# Side-chain changes in a minibinder designed against lumazine synthase

The target was a bacterial 6,7-dimethyl-8-ribityllumazine synthase, an enzyme of riboflavin biosynthesis. The site comprised two helices and their neighboring loops, and the binder was a helical protein of 91 residues. All structures and outcomes described here were computed, not measured in an assay.

Target sequence: MTATSVNGAGRRIAIVVARFNQAVTSLLLSGCRRALLESGVAEADIQVVDAPGAWELPLACQRLARSGRFDAVIALGAVIRGETAHFDFISAECARGLQQVALASDVPVAFGVLTPESGEQAIERADPERKDKGREAALAALEMIDLAREKAG

Starting binder sequence: MEELSEELEEELERILKARFPSDKKAKIFLRLFRAVKEVLKENPDNPEVFDEAKAEFYRMFKKTFPEEELEKVMSIFERLYRELAEEKRRR

A model of the two together, with the target as the first chain:
């Protein structure tokens, strides 16, 4: 058994949480934090930062990724179709920007931003007792830290 | 105080179960109510957080309910907020 592939001991994690749709994003955060703690990340090594919405997530994540203080950054947000005329732009540019941050900084940036078709779908995906997408983002972040470090030997 | 919050949740549950034959949908929307409650408890005297939570709650229920039921659902949200504001003042 290779439980060390999800071992969070000694990992320093930043989480950027969008305030827009904050009930949904608080569910994402709950699952994300729980997964990190269960994986062995110390509570003192998790820093949570707020951002207004998904549009702001790439810049906030870039500042944290470039700081040298974190092994990974996790972006949490929700953009629900029908909330704004700009749904397509906000969703696409958020995803594009977050990928660019990861590639430019060589720091994993986990994509925990939901772009669902409805509020019901958003809640189901964010709910730690259902799809728990926040957990998935946390585990992806930890796995990518390990992948980045495999070449050290 | 917690008893009123539980009473409000039970009231919402009755509305949801009357609207949705599926237990799954009712439980999903109840999850939203609980998440909104926690956000407000953590930010009890912040009008921007309240306005945003209210708008979020309205958007989630507007597409689901006819106007008469929507008014009942939104009144539950308003009563929840008043109760949480009163709990803060007692401290």
């Amino acid at each position: 058994m290779t439980a060390t592939s999800v071992n969070g001991a000694g990992r320093r994690i930043a989480i950027v949480v969008a305030r827009f749709n904050q009930a949904v994003t608080s569910l994402l955060l709950s699952g994300c934090r729980r997964a990190l703690l269960e994986s062995g990340v110390a509570e003192a090594d998790i820093q949570v930062v707020d951002a207004p919405g998904a549009w702001e997530l790439p810049l906030a994540c870039q500042r944290l990724a470039r700081s040298g203080r974190f092994d990974a950054v996790i972006a949490l947000g929700a953009v629900i179709r029908g909330e704004t005329a700009h749904f397509d732009f906000i969703s696409a540019e958020c995803a594009r920007g977050l990928q660019q941050v990861a590639l430019a900084s060589d720091v994993p940036v986990a994509f925990g931003v939901l772009t669902p078709e409805s509020g019901e779908q958003a809640i189901e995906r964010a709910d730690p007792e259902r799809k728990d997408k926040g957990r998935e983002a946390a585990l992806a972040a930890l796995e990518m830290i390990d992948l980045a470090r495999e070449k050290a030997g | 105080m917690e008893e009123l919050s539980e009473e409000l949740e039970e009231e919402l549950e009755r509305i949801l179960k009357a609207r949705f034959p599926s237990d799954k949908k009712a439980k999903i929307f109840l999850r939203l109510f609980r998440a909104v409650k926690e956000v407000l408890k953590e930010n009890p005297d912040n009008p921007e957080v309240f306005d945003e939570a209210k708008a979020e709650f309205y958007r989630m229920f507007k597409k689901t309910f006819p106007e008469e039921e929507l008014e009942k659902v939104m009144s539950i949200f308003e009563r929840l907020y008043r109760e949480l504001a009163e709990e803060k003042r007692r401290r």

Initially, binder helix 2 lay against target Ala23, Leu27 and Ile123, a nonpolar patch bordered by the acidic Glu120, Glu124 and Asp127. On binder helix 3, Glu56 hydrogen-bonded to the backbone of target Gln22, Ala23 and Val24, Arg59 paired with target Glu83, and Met60 touched target Ile80 and Gly119. Each design was built on, and compared with, the best sequence so far, termed the current lead.

## 1. R31T/L32Y/E52R/M60F

In silico, the R31T/L32Y/E52R/M60F design's affinity improved over that of the starting binder, and it became the current lead. Binder Phe60 kept methionine's contacts and added target Asn21 and Val24, while Tyr32 touched target Ala23 as well as Ile123. Thr31 replaced a salt bridge to target Asp127 with a hydrogen bond. Arg52 hydrogen-bonded to target Gln22, which glutamate had only grazed, despite lying near the like-charged target Arg19. Broader aromatic packing may have helped, but no change was isolated.

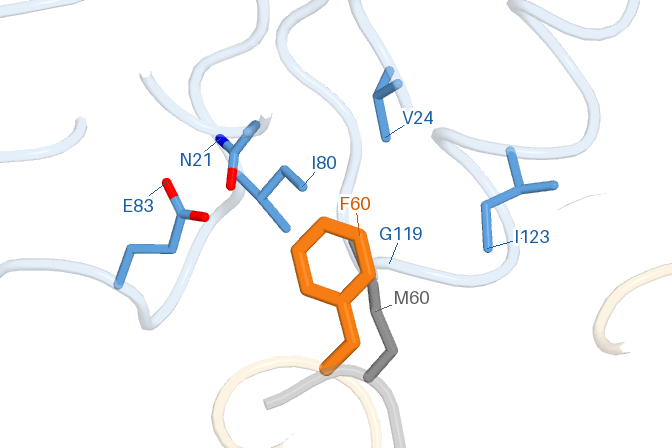
M60F near target Asn21, Val24, Ile80 and Gly119, with the old side chain gray, the new one orange and target residues blue. Only one of the repeated predictions is pictured each time, with dashes for its possible hydrogen bonds; some don't hold up in repeat predictions, and the text doesn't count them.

## 2. K24E

The binder carrying K24E matched the current lead in predicted binding and was not retained. Its salt bridge to target Glu124 gave way to one with target Arg130. With both charges nearby, one pairing apparently compensated for the other.

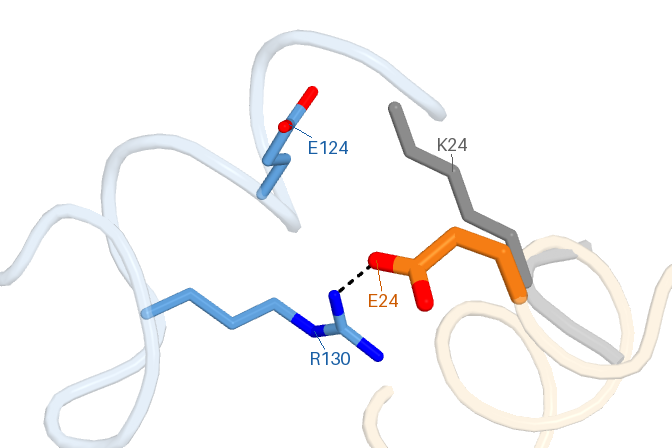
K24E with target Glu124 and Arg130.

## 3. A35F/V36I/R59K/F61W

A35F/V36I/R59K/F61W greatly weakened predicted affinity, and no reliable complex was obtained. In the current lead, binder Ala35 sat against target Ala23 and Leu27, Arg59 engaged target Phe20, Asn21 and Glu83, and Val36 and Phe61 made only marginal contact. A ring replacing the small Ala35 may have crowded the interface, although any of the changes could have contributed.

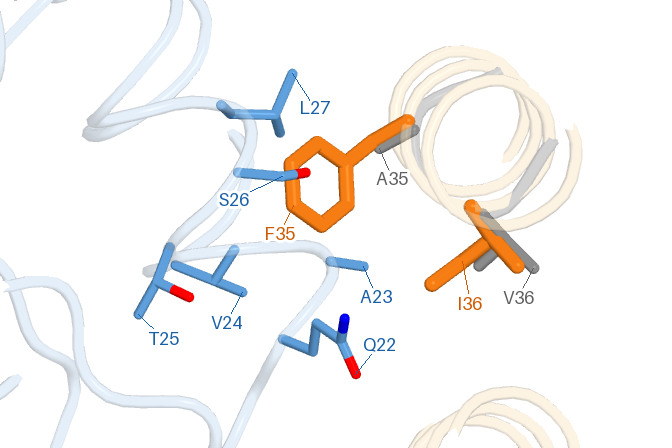
A35F and V36I overlaid on the earlier design's pose, with target Gln22 through Leu27.

## 4. Y32E

Swapping in Y32E gave a weaker predicted binder. Binder Glu32 still touched target Ile123 but no longer reached Ala23, and binder Thr31 lost contact with target Asp127. A carboxylate probably suited this nonpolar patch less well than an aromatic ring, a cost that contacts gained elsewhere did not offset.

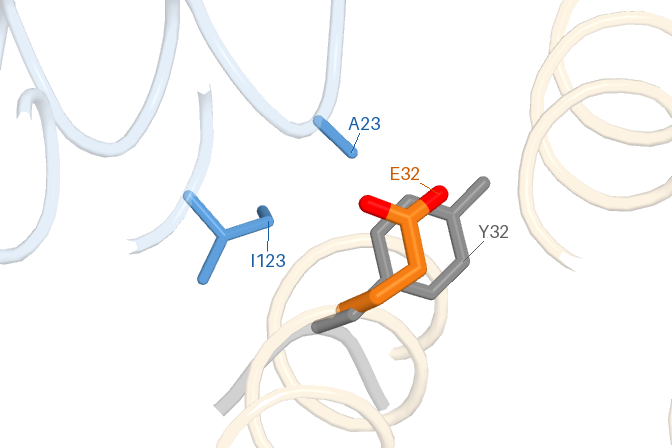
Y32E with target Ala23 and Ile123.

## 5. I28H/Y32I/A35Y/E56R

Put simply, I28H/Y32I/A35Y/E56R was predicted to make the binder hold far less tightly. Its placement was uncertain, leaving only the former contacts as a guide. Binder Ile28, Tyr32 and Ala35 had together covered the nonpolar patch, and Glu56 had accepted hydrogen bonds from the target backbone, which an arginine side chain cannot do. Either region could have been responsible.

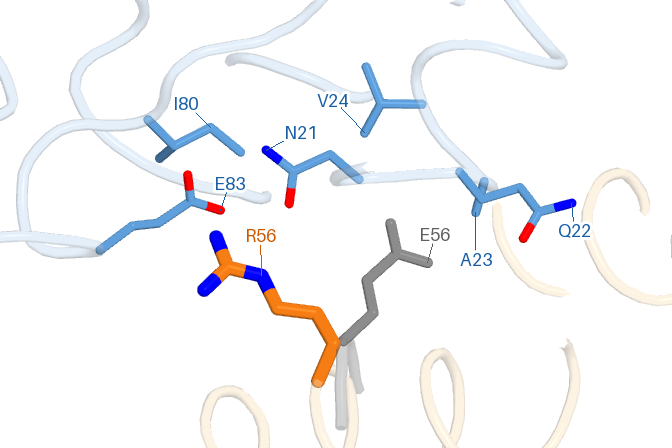
E56R overlaid on the earlier design's pose, with target Asn21, Gln22, Ala23 and Val24.

## 6. I28K/F29K/F60N/F61N

I28K/F29K/F60N/F61N was computed to strongly disfavor complex formation, and no dependable arrangement emerged. Binder Ile28 had rested on target Glu120 and Ile123, and Phe60 on target Asn21, Val24, Ile80 and Gly119. Polar replacements plausibly undid that packing. Binder Phe29 and Phe61 had made little target contact but might have supported the fold.

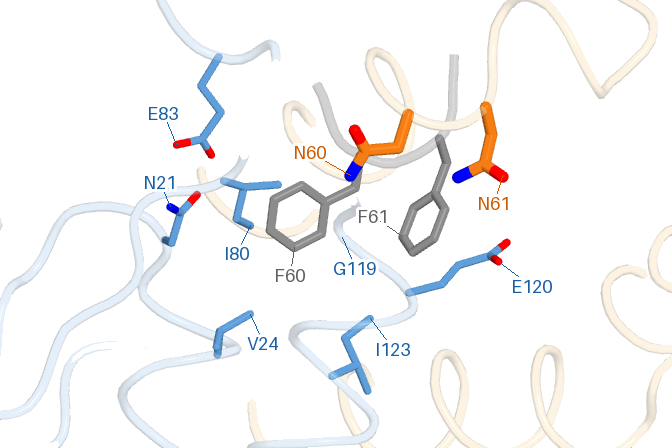
F60N and F61N overlaid on the earlier design's pose, with target Val24, Ile80, Gly119 and Ile123.

## 7. T31K

The T31K design's computed affinity declined relative to the current lead. Binder Lys31 preserved threonine's packing and exchanged its hydrogen bond for salt bridges with target Asp127 and Glu129. However, binder Glu56 no longer packed against target Ala23, and binder Arg59 lost target Phe20 and Asn21. Accommodating the longer side chain may have disturbed helix 3 contacts.

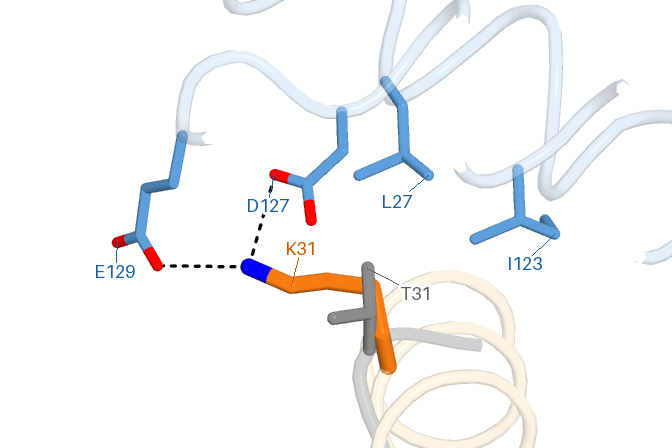
T31K with target Leu27, Ile123, Asp127 and Glu129.

## 8. T31V/R52L/E56I/R59K

The binder carrying T31V/R52L/E56I/R59K fell far short of the current lead in modelled binding and could not be placed reliably. Binder Thr31, Arg52 and Glu56 had hydrogen-bonded to target Asp127, Gln22 and the Gln22–Ala23 backbone, respectively. Their nonpolar replacements could form no such bonds, a plausible cause of the decline.

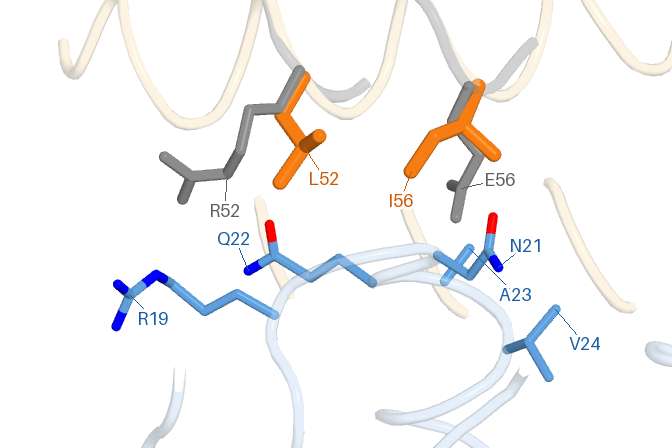
E56I and R52L overlaid on the earlier design's pose, with target Arg19, Asn21, Gln22 and Ala23.

## 9. V39Q

V39Q left predicted affinity about unchanged and was not retained. Binder Val39 had simply leaned on target Gln22. Glutamine also hydrogen-bonded to that residue's backbone and reached target Ser26, but the cost of ordering and desolvating a flexible polar side chain may have cancelled these gains.

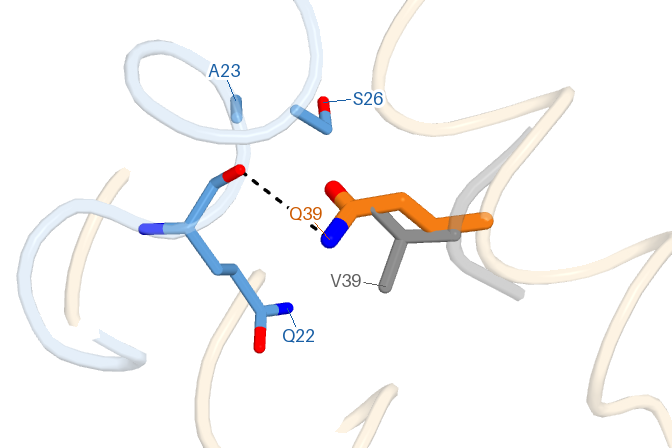
V39Q with target Gln22, Ala23 and Ser26.

## 10. A53N

Swapping in A53N produced a stronger predicted binder, which became the current lead. Binder Ala53 had made no consistent contact, whereas the asparagine amide hydrogen-bonded to target Gln22. Elsewhere, binder Lys25 gained a salt bridge to target Glu120, Glu56 shifted a backbone hydrogen bond from target Ala23 to Asn21, and Thr31 lost its hydrogen bond to target Asp127. The new bond to Gln22 was the simplest explanation, although these adjustments may have contributed.

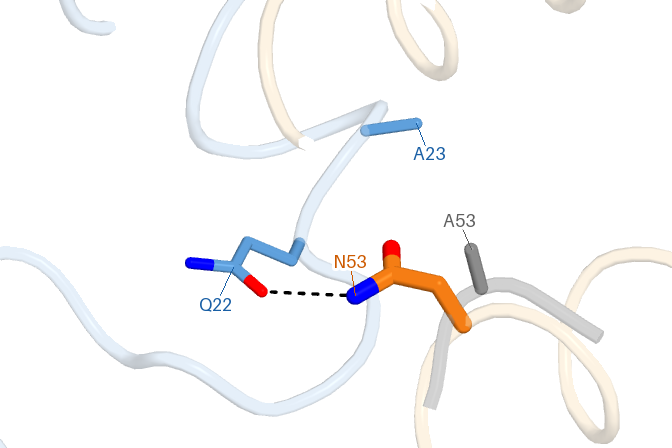
A53N with target Gln22 and Ala23.

## 11. R52H/N53E/E56L/R59K

In short, R52H/N53E/E56L/R59K loosened the binder's predicted hold. Binder positions 52 and 53 lost their hydrogen bonds to target Gln22, with His52 lying against target Phe20 instead. Leu56 could not reproduce glutamate's bonds to the target backbone, and Lys59 did not maintain the salt bridge to target Glu83. Loss of this polar network probably explained the decline.

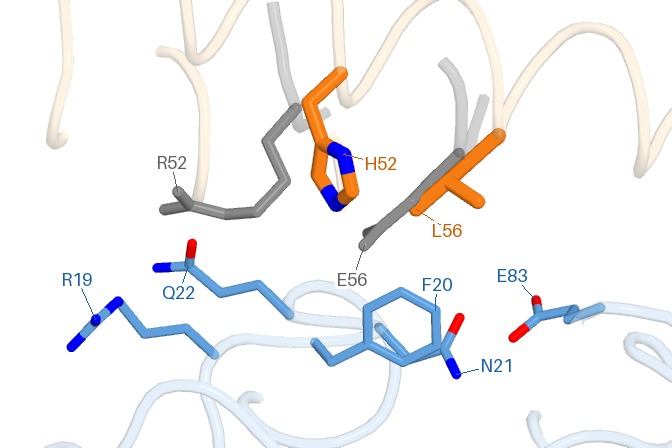
E56L and R52H with target Arg19, Phe20, Asn21, Gln22 and Glu83.

## 12. V39P

V39P was predicted to strongly disfavor complex formation. Binder Pro39 touched target Gln22 as valine had, so the contacts did not explain the result. Proline lacks a backbone amide hydrogen and may have destabilized binder helix 2.

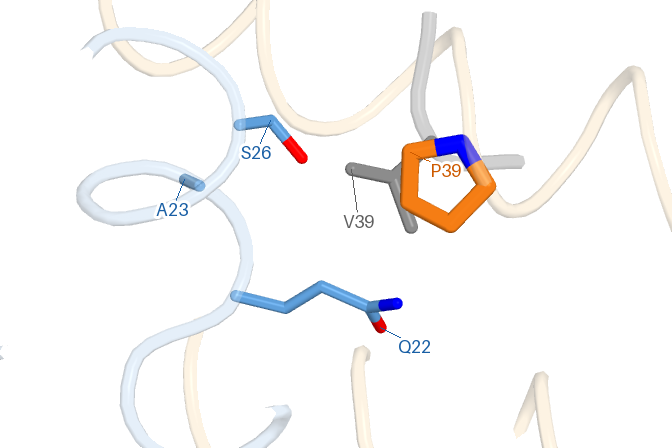
V39P with target Gln22, Ala23 and Ser26.

## 13. K25R

In silico, the K25R design's affinity fell below that of the current lead. Binder Arg25 kept the salt bridge to target Glu120 but lost lysine's packing against it. Binder Thr31 and Glu56 also reverted to the hydrogen bonds seen before A53N. Lysine may have fitted more closely, although these small differences gave no firm explanation.

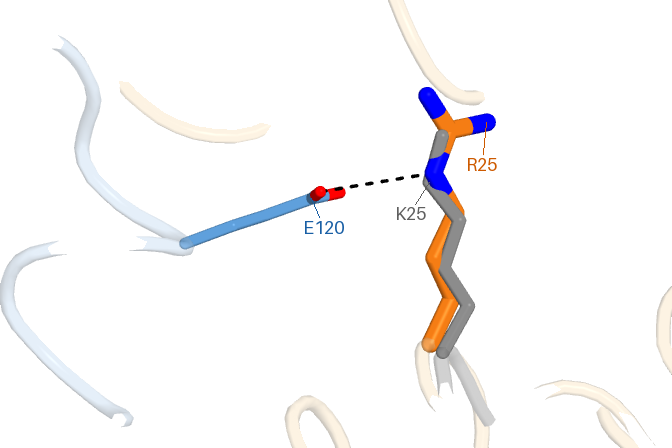
K25R with target Glu120.

## 14. R52E/E56Q/F60R/K63M

The binder carrying R52E/E56Q/F60R/K63M greatly underperformed the current lead in predicted binding. Binder Glu52 lost contact with target Arg19 and Gln22, and Gln56 touched target Asn21 without making glutamate's backbone hydrogen bonds. Arg60 gained polar contacts with target Asn21 and Glu83 but gave up Ile123. Binder position 63 remained uninvolved. The new interactions apparently could not replace those lost.

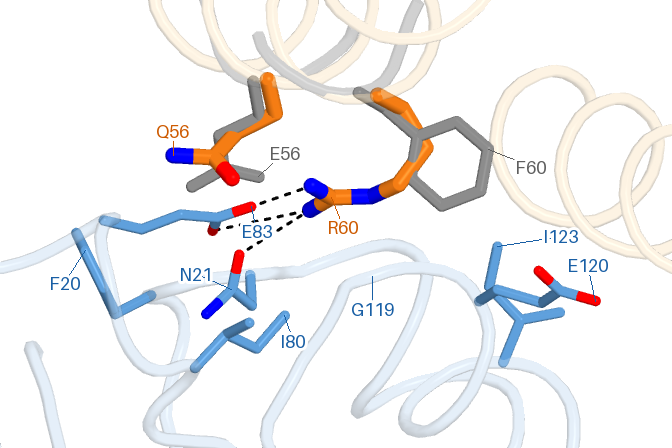
E56Q and F60R with target Asn21, Glu83, Gly119 and Ile123.

## 15. R52K/N53H/E56P/F60V

R52K/N53H/E56P/F60V sharply weakened computed affinity. Binder positions 52, 53 and 56 all lost their hydrogen bonds to the target's Asn21–Gln22 segment, and the smaller Val60 only brushed target Gly119 and Ile123. Proline may also have distorted binder helix 3, but these effects could not be separated.

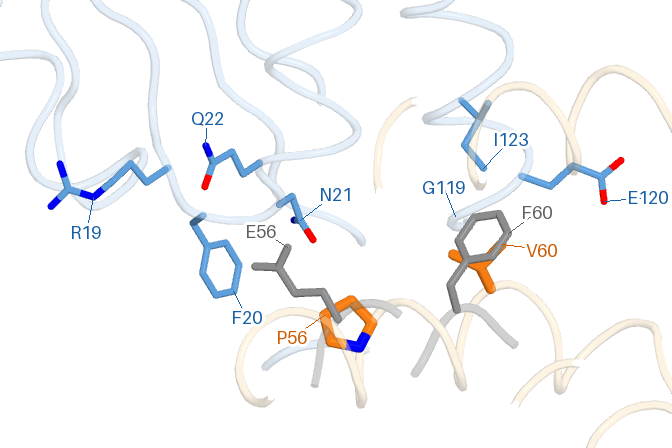
E56P and F60V with target Asn21, Gln22, Gly119 and Ile123.

## 16. R19T/K24E/R59Q/A85L

With R19T/K24E/R59Q/A85L swapped in, the design was predicted to bind much like the current lead and was not retained. Binder positions 19 and 85 made no lasting target contact before or after, and position 24 again switched from target Glu124 to Arg130. Binder Gln59 lost the salt bridge to target Glu83, suggesting that this pair was dispensable, unless another change compensated.

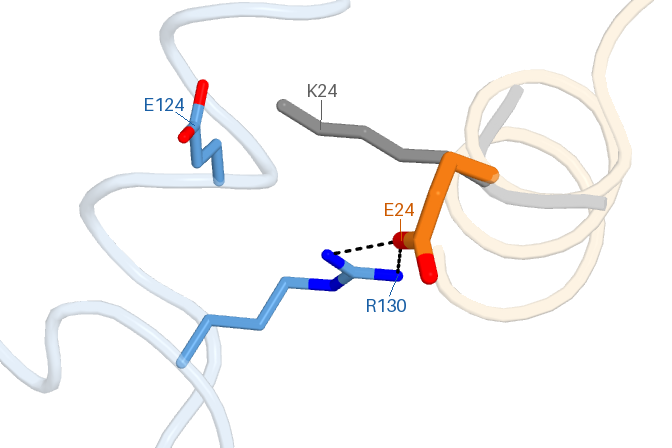
K24E with target Glu124 and Arg130.

## 17. F29Y

Put simply, F29Y left the binder's predicted hold about as before, and it was not carried forward. The ring still lay against target Glu120, and the added hydroxyl hydrogen-bonded to it. That bond perhaps did little more than replace bonds to water.

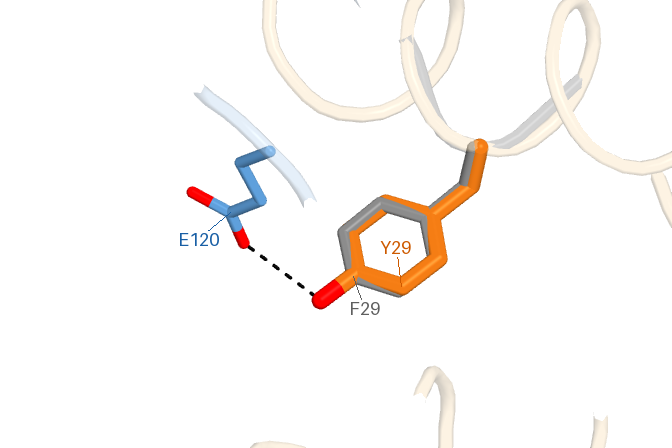
F29Y with target Glu120.

## 18. K24E

K24E, now tested alone in the lead containing Asn53, was computed to leave complex formation essentially unaffected and was not retained. The salt bridge again moved from target Glu124 to Arg130, supporting the inference that either charge suited this position.

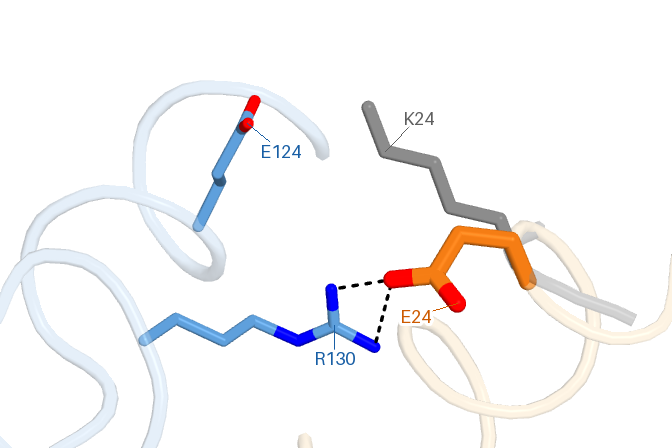
K24E with target Glu124 and Arg130.

## The final design and what the predictions favored

Design 10 was the best overall. It carried R31T/L32Y/E52R/A53N/M60F, had a confidently modelled interface, and was predicted to bind far better than the starting binder.

Final binder sequence: MEELSEELEEELERILKARFPSDKKAKIFLTYFRAVKEVLKENPDNPEVFDRNKAEFYRFFKKTFPEEELEKVMSIFERLYRELAEEKRRR

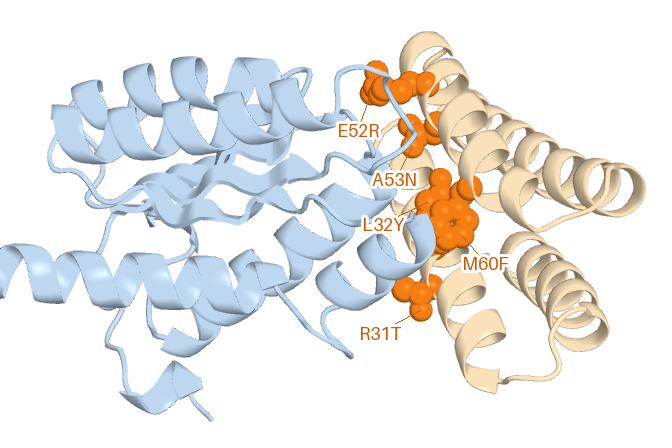
The whole final complex, with the target pale blue, the binder pale orange and side chains that differ from the start as orange spheres.

On binder helix 2, the predictions favored uncharged side chains over target Ala23, Leu27 and Ile123: nonpolar Ile28, compact Thr31, aromatic Tyr32 and small Ala35. Single changes supported threonine over lysine at 31 and tyrosine over glutamate at 32, whereas positions 28 and 35 were only changed in combination. Beside target Glu120, lysine was preferred to arginine at binder position 25.

On binder helix 3, they favored hydrogen-bonding partners for target Asn21 and Gln22, supplied by Arg52, Asn53 and the carboxylate of Glu56, together with aromatic Phe60 against target Gly119 and Ile123. Only Asn53 had its predicted benefit isolated. Every design that replaced Arg52, Glu56 or Phe60 fared worse, always alongside other changes.

The binder tolerated either charge at 24, tyrosine at 29, glutamine at 39 and, in one combination, glutamine at 59. An extra hydrogen bond or salt bridge did not by itself ensure a predicted gain. The predictions argued against charges on the nonpolar patch and proline in the contacting helices and, less directly, against bulky residues at binder position 35 or removal of the hydrogen bonds around target Gln22.